Minibinder design against ribosomal RNA small subunit methyltransferase G from Pseudomonadota

Target sequence: MTTTVSEIETFGPEEFLATMNVPRETLDGLRVYVRVLLDWQERLNLVGQSTIPDLWRRHILDSAQILQHIPDWQTRPRVWADLGTGAGFPGMVLALMGAGHVHLFEKSPRKCQFLRAAAEASGADVSVHEGHSDEFEAGAVDVLVSRACAPLNRLLGLAAPFFGPNSVAYFHKGQNLDDELTEATKYWNMETKIFQSCTDPRGRLIRVKGLRNVR

Starting binder, 92 residues: MSRSKRNFLVYLRRALDGGQAEFLGGPDVVTNVRRHFGEEAAAELEAFKRAQGLDPDIDPSSEPHREYFRDPELRERYAAFVRELLARYARR

Co-folded model of the target and the binder:
């Protein structure tokens, strides 16, 4: 089937459950997270207001789609890092799906307050880090993720200290990925693969392996 | 054992075996200890953190947290305590 989830007019929790084949318990945890997010959204700009009517597609499924590229995620828990998680996307969703422990990096103290409250209420297995990640050793993290709005080269710079031989990164990117990748390969040796987003026909997901400076 | 508890135990063991006790110093670990091992285990961890001069709610990115875990002796002391906690509470 070539129809993307972006073409479904109404996408909510039941459509998410059917799409990702999640147990009801997983869905319940995600619903708690969404409830806390909506409670805090009135005081803190966690997500774009225009995305809220479609949040199960635009945020929840958008985050979870990474797992479709990791076939053994249910039986082999990983240690994850989400670089610039913001409102917890994709990292909070990955933790609630049961993909492993997720380190959430966010510089905003108020967003970190939200992330801790949401994790406590929902049962997400996360660690919230207010600030930078320069204490992590290469290979301490299996999978790096980011949906942050930043150029690919900057994300790679943030990710590089985490990279060991078996590390992999998945970044959400938009239409400019080809140009960003051309620029990034001037500074980085890496193996990449690009996937079409299942939630947004203009969106991309890039997988990065073997990240090393060209020098 | 639930998948959530299994995943947390895998994470704890990996952090301990890898010499990465700083991953275990924040408030989120206390929350997960409470969730999976109960209030008594969480209270022991909180009391230990206070005895070490680490606020139970300490942000892992803060300088007091970083300074504590830079010291190899303190880092190992923390790791040893968490190992002992697991030995006492991580049964089914």
């Amino acid at each position: 089937m070539t129809t993307t989830v972006s073409e479904i007019e109404t996408f909510g929790p039941e459509e998410f459950l059917a799409t990702m084949n999640v147990p009801r318990e997983t869905l319940d945890g995600l619903r708690v997270y969404v409830r806390v997010l909506l409670d805090w959204q009135e005081r803190l700009n966690l997500v774009g207001q225009s995305t809220i009517p479609d949040l199960w597609r635009r945020h929840i499924l958008d985050s979870a789609q990474i797992l479709q590229h990791i076939p053994d995620w249910q039986t082999r828990p990983r240690v994850w890092a989400d670089l610039g998680t913001g409102a917890g996307f994709p990292g909070m969703v990955l933790a609630l799906m049961g993909a492993g422990h997720v380190h959430l990096f966010e510089k905003s103290p108020r967003k970190c307050q939200f992330l801790r409250a949401a994790a406590e209420a929902s049962g997400a297995d996360v660690s919230v880090h207010e600030g930078h990640s320069d204490e992590f050793e290469a290979g301490a993290v299996d999978v790096l993720v980011s949906r942050a709005c930043a150029p690919l080269n900057r994300l790679l710079g943030l990710a590089a200290p985490f990279f060991g031989p078996n590390s992999v990164a998945y970044f959400h990117k938009g239409q400019n990925l080809d140009d960003e990748l051309t620029e990034a390969t001037k500074y980085w040796n890496m193996e990449t693969k690009i996937f079409q987003s299942c939630t947004d026909p203009r969106g991309r997901l890039i997988r990065v392996k073997g990240l090393r400076n060209v020098r | 054992m639930s998948r959530s508890k299994r995943n947390f135990l895998v994470y704890l063991r990996r952090a301990l075996d890898g010499g990465q006790a700083e991953f275990l110093g924040g408030p989120d670990v206390v929350t997960n200890v409470r969730r999976h091992f109960g209030e008594e285990a969480a209270a022991e961890l909180e009391a230990f953190k206070r005895a070490q001069g680490l606020d139970p709610d300490i942000d892992p990115s803060s300088e007091p947290h970083r300074e504590y875990f830079r010291d190899p002796e303190l880092r190992e002391r923390y790791a040893a305590f968490v190992r002992e906690l697991l030995a006492r509470y991580a049964r089914r």

The site spans the target's strand residues Val79, His101, His103 and Val126 to Glu130. It is bordered by Pro77 and Gly98, by Arg116 on a helix, and by an acidic loop from Asp134 to Asp142. The binder meets it mainly with its first three helices. All structures and effects on binding described here come from computation, not experiment. Each variant is made from the current lead, initially the starting binder, and compared with it.

Variant 1. R3G/F23Q changes the binder's Arg3, which grazes target Trp73, Gln74 and Gly98 from helix 1, and Phe23, which lies against target His103, Phe136 and Ala140 from helix 2. The variant is predicted to bind worse and is set aside. It has no reliable modelled pose. Glutamine may be too polar for this partly aromatic patch, or glycine may loosen helix 1.

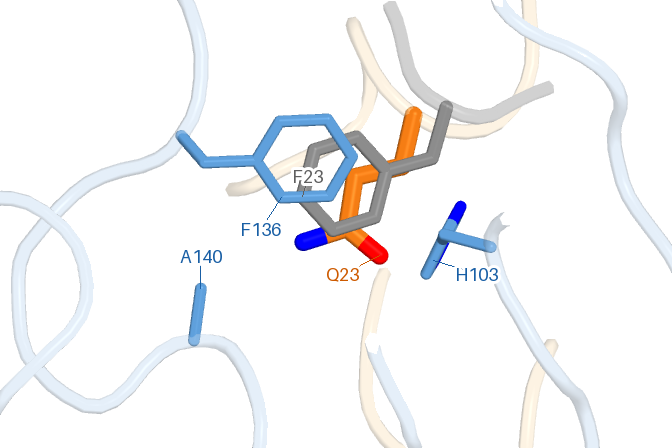
F23Q beside target His103, Phe136 and Ala140, with the old side chain in gray, the new one in orange and target residues in blue. In every panel, a dashed line is a polar contact in that particular model; the text counts only contacts that most of the models share.

Variant 2. R3F/R35K alters the same lightly engaged Arg3, along with Arg35 in helix 3, which rests on target Gly123. The pair is expected to reduce affinity sharply, and the binder cannot be placed with confidence. Phenylalanine removes a charge, while lysine keeps one but lacks arginine's broad guanidinium group. Either could be responsible.

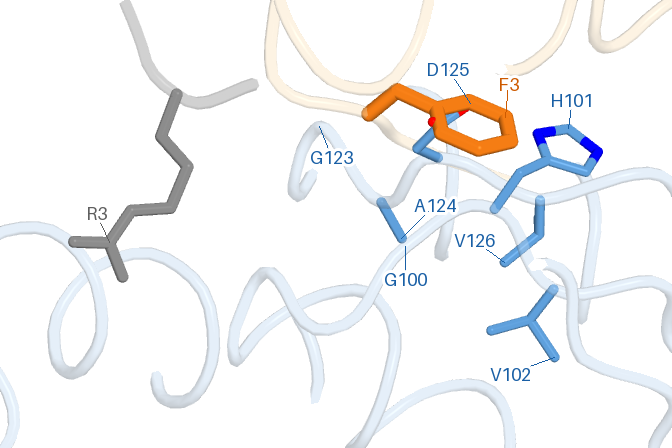
R3F overlaid on the earlier design's pose, near target Gly100 to Val102 and Gly123 to Val126.

Variant 3. R6Q/R66E replaces Arg6 in helix 1, hydrogen-bonded to the backbone of target Gln74, and Arg66 in helix 5, salt-bridged to target Glu135. This variant is far inferior by the score, with no dependable pose, so the starting binder remains the lead. A glutamate facing the acidic loop probably turns attraction into repulsion, though the change at position 6 may also contribute.

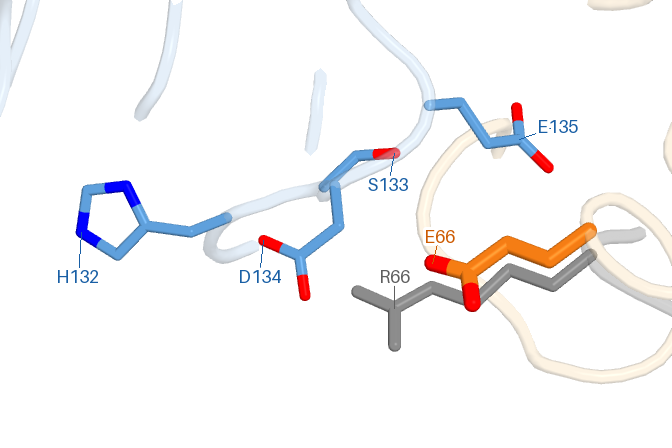
R66E with target His132, Ser133, Asp134 and Glu135.

Variant 4. In Y11M/G26N, the outgoing Tyr11 of helix 1 covers target Val79, His101 and His103 and hydrogen-bonds to His103, while Gly26, in a loop, has no stable partner. The variant is predicted to bind much better and becomes the current lead. Met11 covers the same residues without the hydrogen bond, and Asn26 bonds to the backbone of target Val128. Elsewhere, the binder's Phe23 gains packing with target His129 and its Asp28 with target Arg116, while its Arg6 trades the Gln74 bond for contact with Pro77. A flexible nonpolar side chain and a new backbone anchor plausibly seat the binder more closely, but their contributions cannot be separated.

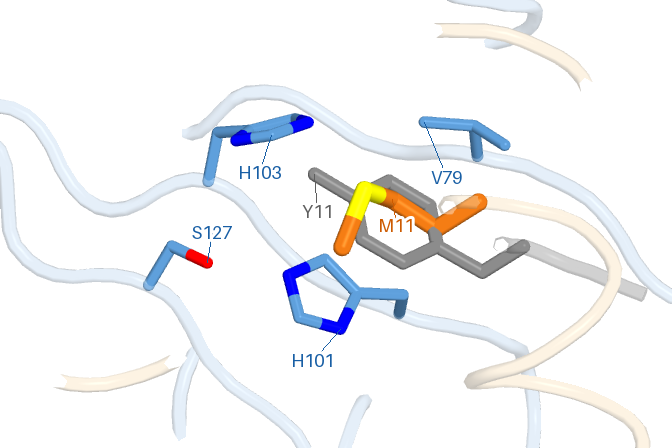
Y11M with target Val79, His101, His103 and Ser127.

Variant 5. Q20K replaces a loop glutamine that leans on target Ala140. The mutation is predicted to be deleterious and is not kept. Lys20 instead lies against target Glu137 and forms a salt bridge with it. An exposed ion pair competes with water, and this one may not repay the loss of glutamine's fit against the loop.

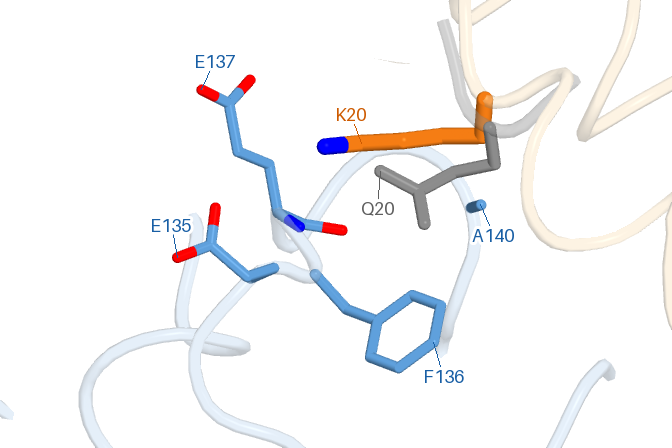
Q20K with target Glu135, Phe136, Glu137 and Ala140.

Variant 6. F23I/N32H changes Phe23, now touching target His103, His129 and Phe136, and Asn32 in helix 3, which hydrogen-bonds to the backbone of target Val126. Together they are expected to enhance affinity, and both enter the current lead. Ile23 keeps only the Phe136 contact, while His32 preserves the backbone bond and adds packing against target Asp125. Position 23 seems not to need an aromatic ring, and the histidine may supply useful surface, although neither mutation is tried alone.

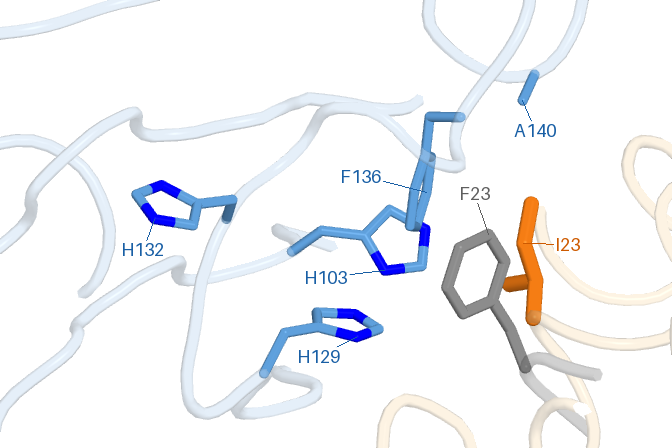
F23I with target His103, His129, His132, Phe136 and Ala140.

Variant 7. Q20V removes a glutamine that, in the current lead, packs against target Glu137 and hydrogen-bonds to the backbone of Glu137 and Ala138. The mutation is expected to hurt badly, and no credible pose emerges. Valine is short and its side chain cannot form hydrogen bonds. Taken with the lysine result, this suggests that the loop's backbone is best served by a long, neutral amide.

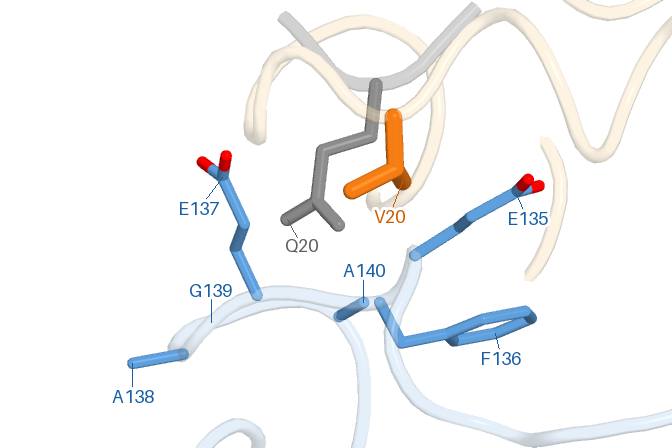
Q20V overlaid on the earlier design's pose, with target Glu135 to Ala140.

Variant 8. R3L/R6Q replaces both arginines near the start of helix 1, where Arg3 rests on target Gly98 and Arg6 on target Pro77. Predicted binding is much worse, and the binder's placement becomes uncertain. Such modest contacts do not readily explain so large a change, though losing positive charge near an acidic surface may matter.

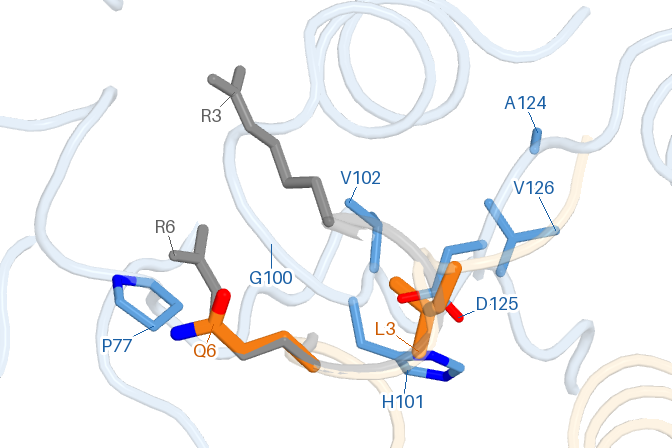
R3L/R6Q overlaid on the earlier design's pose, with target Pro77, Gly100 to Val102 and Ala124 to Val126.

Variant 9. R6T/H32R changes Arg6, in contact with target Pro77, and His32, which packs against target Asp125 and bonds to the Val126 backbone. By the score, the result is greatly inferior, and it lacks a trustworthy pose. Arginine might pair with Asp125, but it could be too long to keep the backbone bond. Threonine also favors a helix less than arginine does, so the cause remains open.

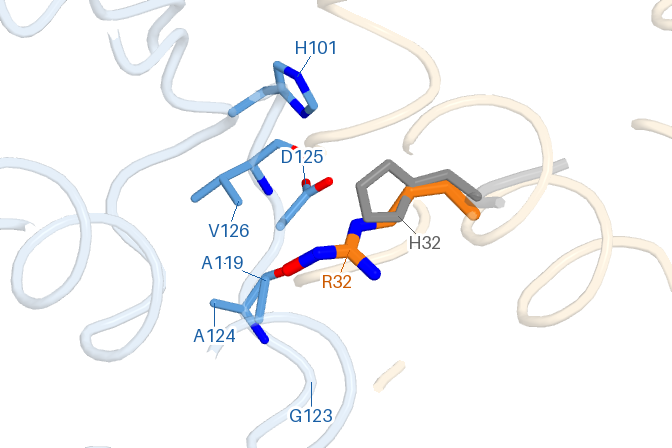
H32R with target His101, Ala119 and Gly123 to Val126.

Variant 10. N26A/T31A trims two polar side chains. Asn26 hydrogen-bonds to the backbone of target Val128 and to His129, against which it also packs, whereas Thr31 in helix 3 only brushes target Glu120. The pair is predicted to be strongly deleterious, with no well-defined complex. Asn26 has much more to lose and is the likelier cause, since a methyl group cannot replace its amide.

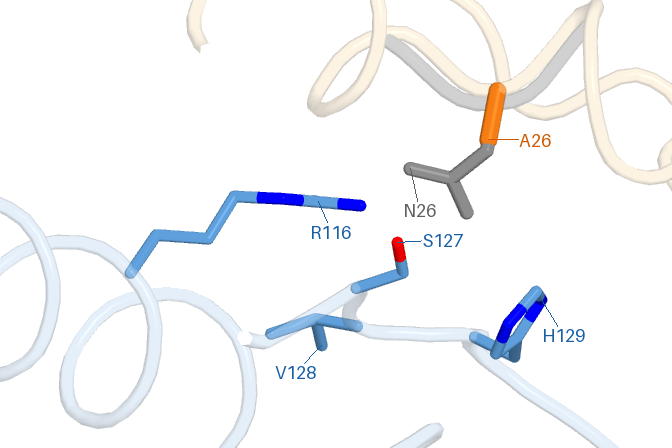
N26A overlaid on the earlier design's pose, with target Arg116, Ser127, Val128 and His129.

Variant 11. H32N/I58A returns His32, the partner of target Asp125 and Val126, to asparagine and shortens Ile58, a loop residue without lasting target contact. A large reduction in affinity is expected, and the pose is unresolved. Earlier leads dock with Asn32, so the reversion alone is an incomplete explanation. Ile58 may support the binder's own loop, or His32 may matter more once Ile23 is present.

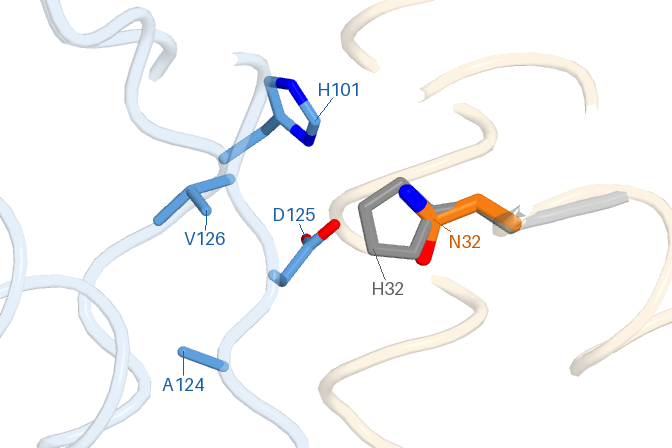
H32N overlaid on the earlier design's pose, with target His101, Ala124, Asp125 and Val126.

Variant 12. M11V changes the methionine that spans target Val79, His101 and His103. This variant is predicted to bind far worse, leaving the lead unchanged. Val11 touches Val79 and His101 but no longer reaches His103. The start of helix 1 also loses its contacts with target Pro77 and Gly98, while the binder's Asn7 bonds to target Asp125 and its His32 meets target His101. Tyrosine and methionine both reach across the patch, so valine is probably too short and lets the helix shift.

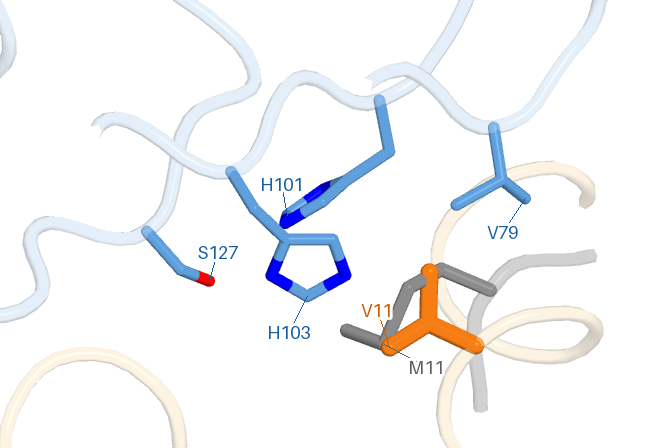
M11V with target Val79, His101, His103 and Ser127.

Variant 13. E22Q neutralizes a glutamate in helix 2 that makes only glancing contact with target Glu135. The mutation is expected to help and is carried into the current lead. Gln22 packs against Glu135 and hydrogen-bonds to its backbone. The binder's Arg75, in helix 6, gains a salt bridge with target Glu137, and its Asp59 settles against target Glu130. Exchanging the carboxylate for an amide likely relieves repulsion from the acidic loop while adding a hydrogen-bond donor of the same reach.

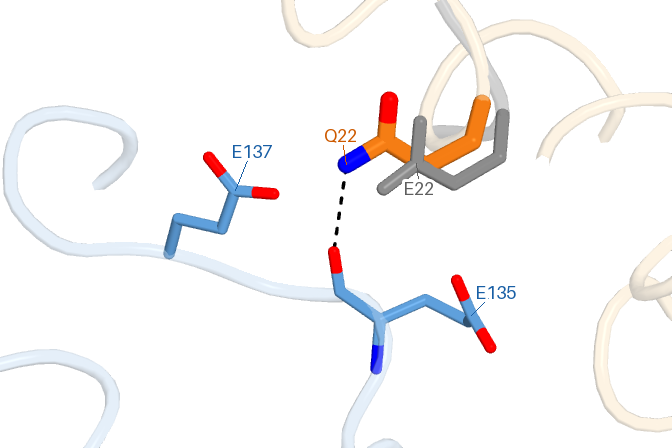
E22Q with target Glu135 and Glu137.

Variant 14. P60Y replaces a loop proline at the fringe of target His129. The variant is inferior by the score and is dropped. Tyr60 finds no steady partner. The binder's Ser61 gains a hydrogen bond to His129, but its Gln20 and Arg35 lose their bonds to the backbone of target Ala138 and Gly123, respectively, and its Asp59 no longer packs on Glu130. Proline may contribute mainly by holding the loop in shape.

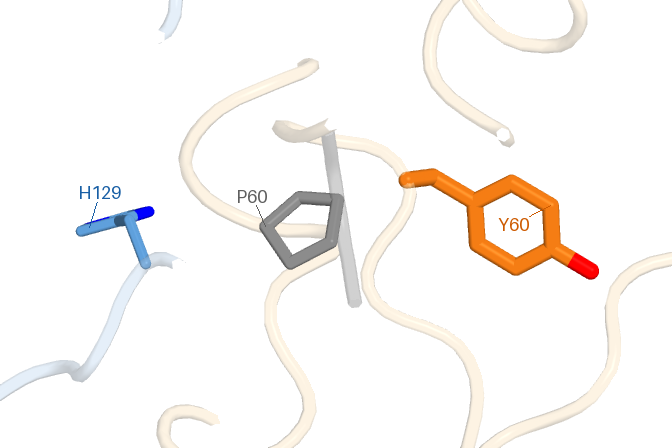
P60Y with target His129.

Variant 15. D28E/R75I lengthens Asp28 in helix 3 and removes Arg75's salt bridge with target Glu137. Asp28 packs against target Arg116 and Ser127, pairs with the charge of Arg116 and bonds to the Val128 backbone. The combination is expected to hurt severely and yields no convincing pose. Glutamate keeps the charge, but its extra methylene may spoil the geometry needed to serve both partners. The lost Arg75 bridge could also count.

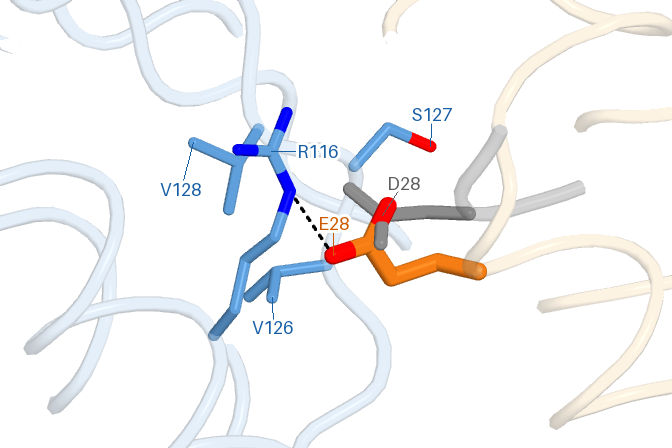
D28E with target Arg116, Val126, Ser127 and Val128.

Variant 16. Q22N/D28R shortens Gln22, bonded to the backbone of target Glu135, and reverses the charge of Asp28, which links target Arg116 and Val128. It is predicted to be highly deleterious, and the binder takes no clear position. Arg28 would probably repel target Arg116, and Asn22 may fall short of the loop.

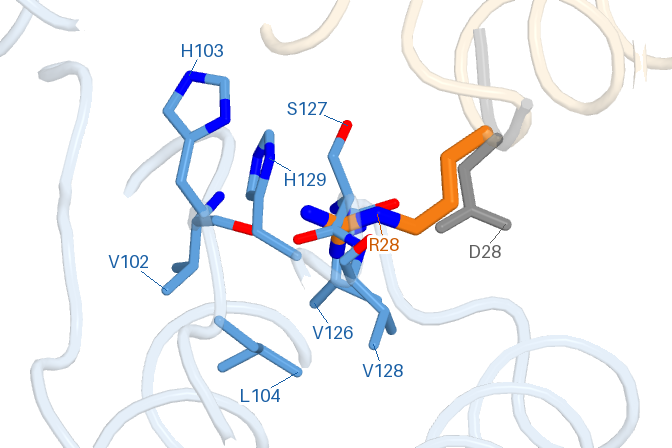
D28R overlaid on the earlier design's pose, with target Val102 to Leu104 and Val126 to His129.

Variant 17. N26A/D28L puts nonpolar residues in place of Asn26 and Asp28, which both bond to the backbone of target Val128 and engage His129 and Arg116, respectively. Affinity is expected to fall steeply, and no pose can be relied on. Neither new side chain can form hydrogen bonds or a salt bridge, which likely leaves this stretch of target strand without its polar partners.

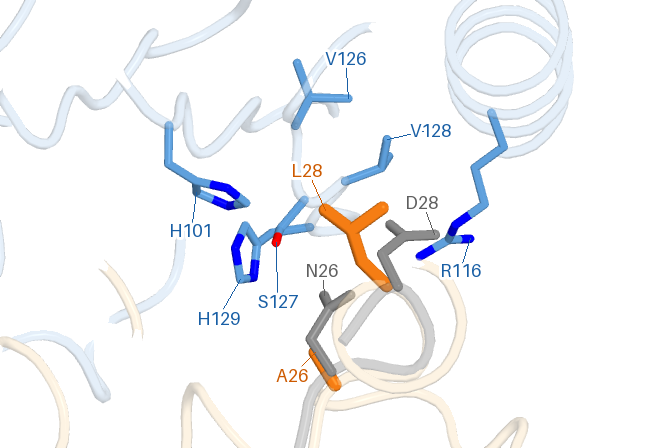
N26A/D28L overlaid on the earlier design's pose, with target His101, Arg116 and Val126 to His129.

The best design is variant 13, which carries Y11M/E22Q/F23I/G26N/N32H. It is predicted to bind much better than the starting binder, and its interface is modelled with confidence.

Final sequence: MSRSKRNFLVMLRRALDGGQAQILGNPDVVTHVRRHFGEEAAAELEAFKRAQGLDPDIDPSSEPHREYFRDPELRERYAAFVRELLARYARR

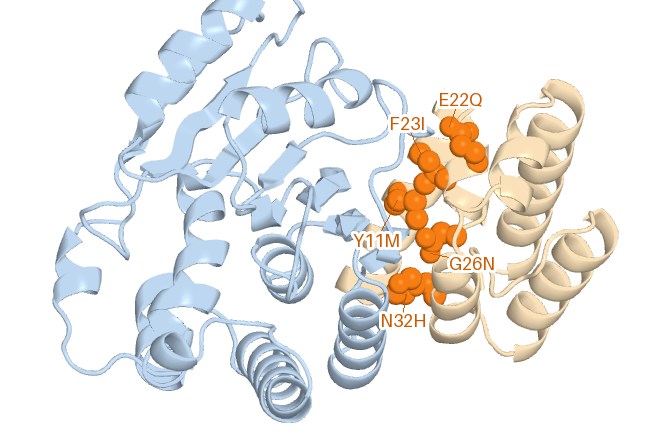
The whole final complex, with the target in pale blue, the binder in pale orange and the side chains that differ from the start as orange spheres.

The predictions favor a binder that combines compact nonpolar packing with hydrogen bonds to the target's backbone. Binder position 11 calls for a side chain long enough to cover target Val79, His101 and His103, as methionine does, and position 23 suits a nonpolar residue against target Phe136. Along the target's Val126 to His129, the preferred binder residues are Asn26, Asp28 and His32, with the aspartate also pairing with target Arg116. The evidence for positions 23, 26, 28 and 32 comes from paired mutations and is less direct.

At the target's acidic loop, the predictions favor glutamines at binder positions 20 and 22 to bond with the backbone. Binder arginines supply the complementary charge, with Arg14 meeting target Asp142, Arg66 meeting Asp134 and Glu135, and Arg75 meeting Glu137.

They argue against acidic side chains facing that loop, a positive charge facing target Arg116, valine at binder position 11, and lysine or valine at position 20. The binder's Arg3, Arg6, Ile58 and Pro60 are also best left in place despite their sparse contacts, since every variant that changes one is predicted to bind worse, although only Pro60 is changed alone.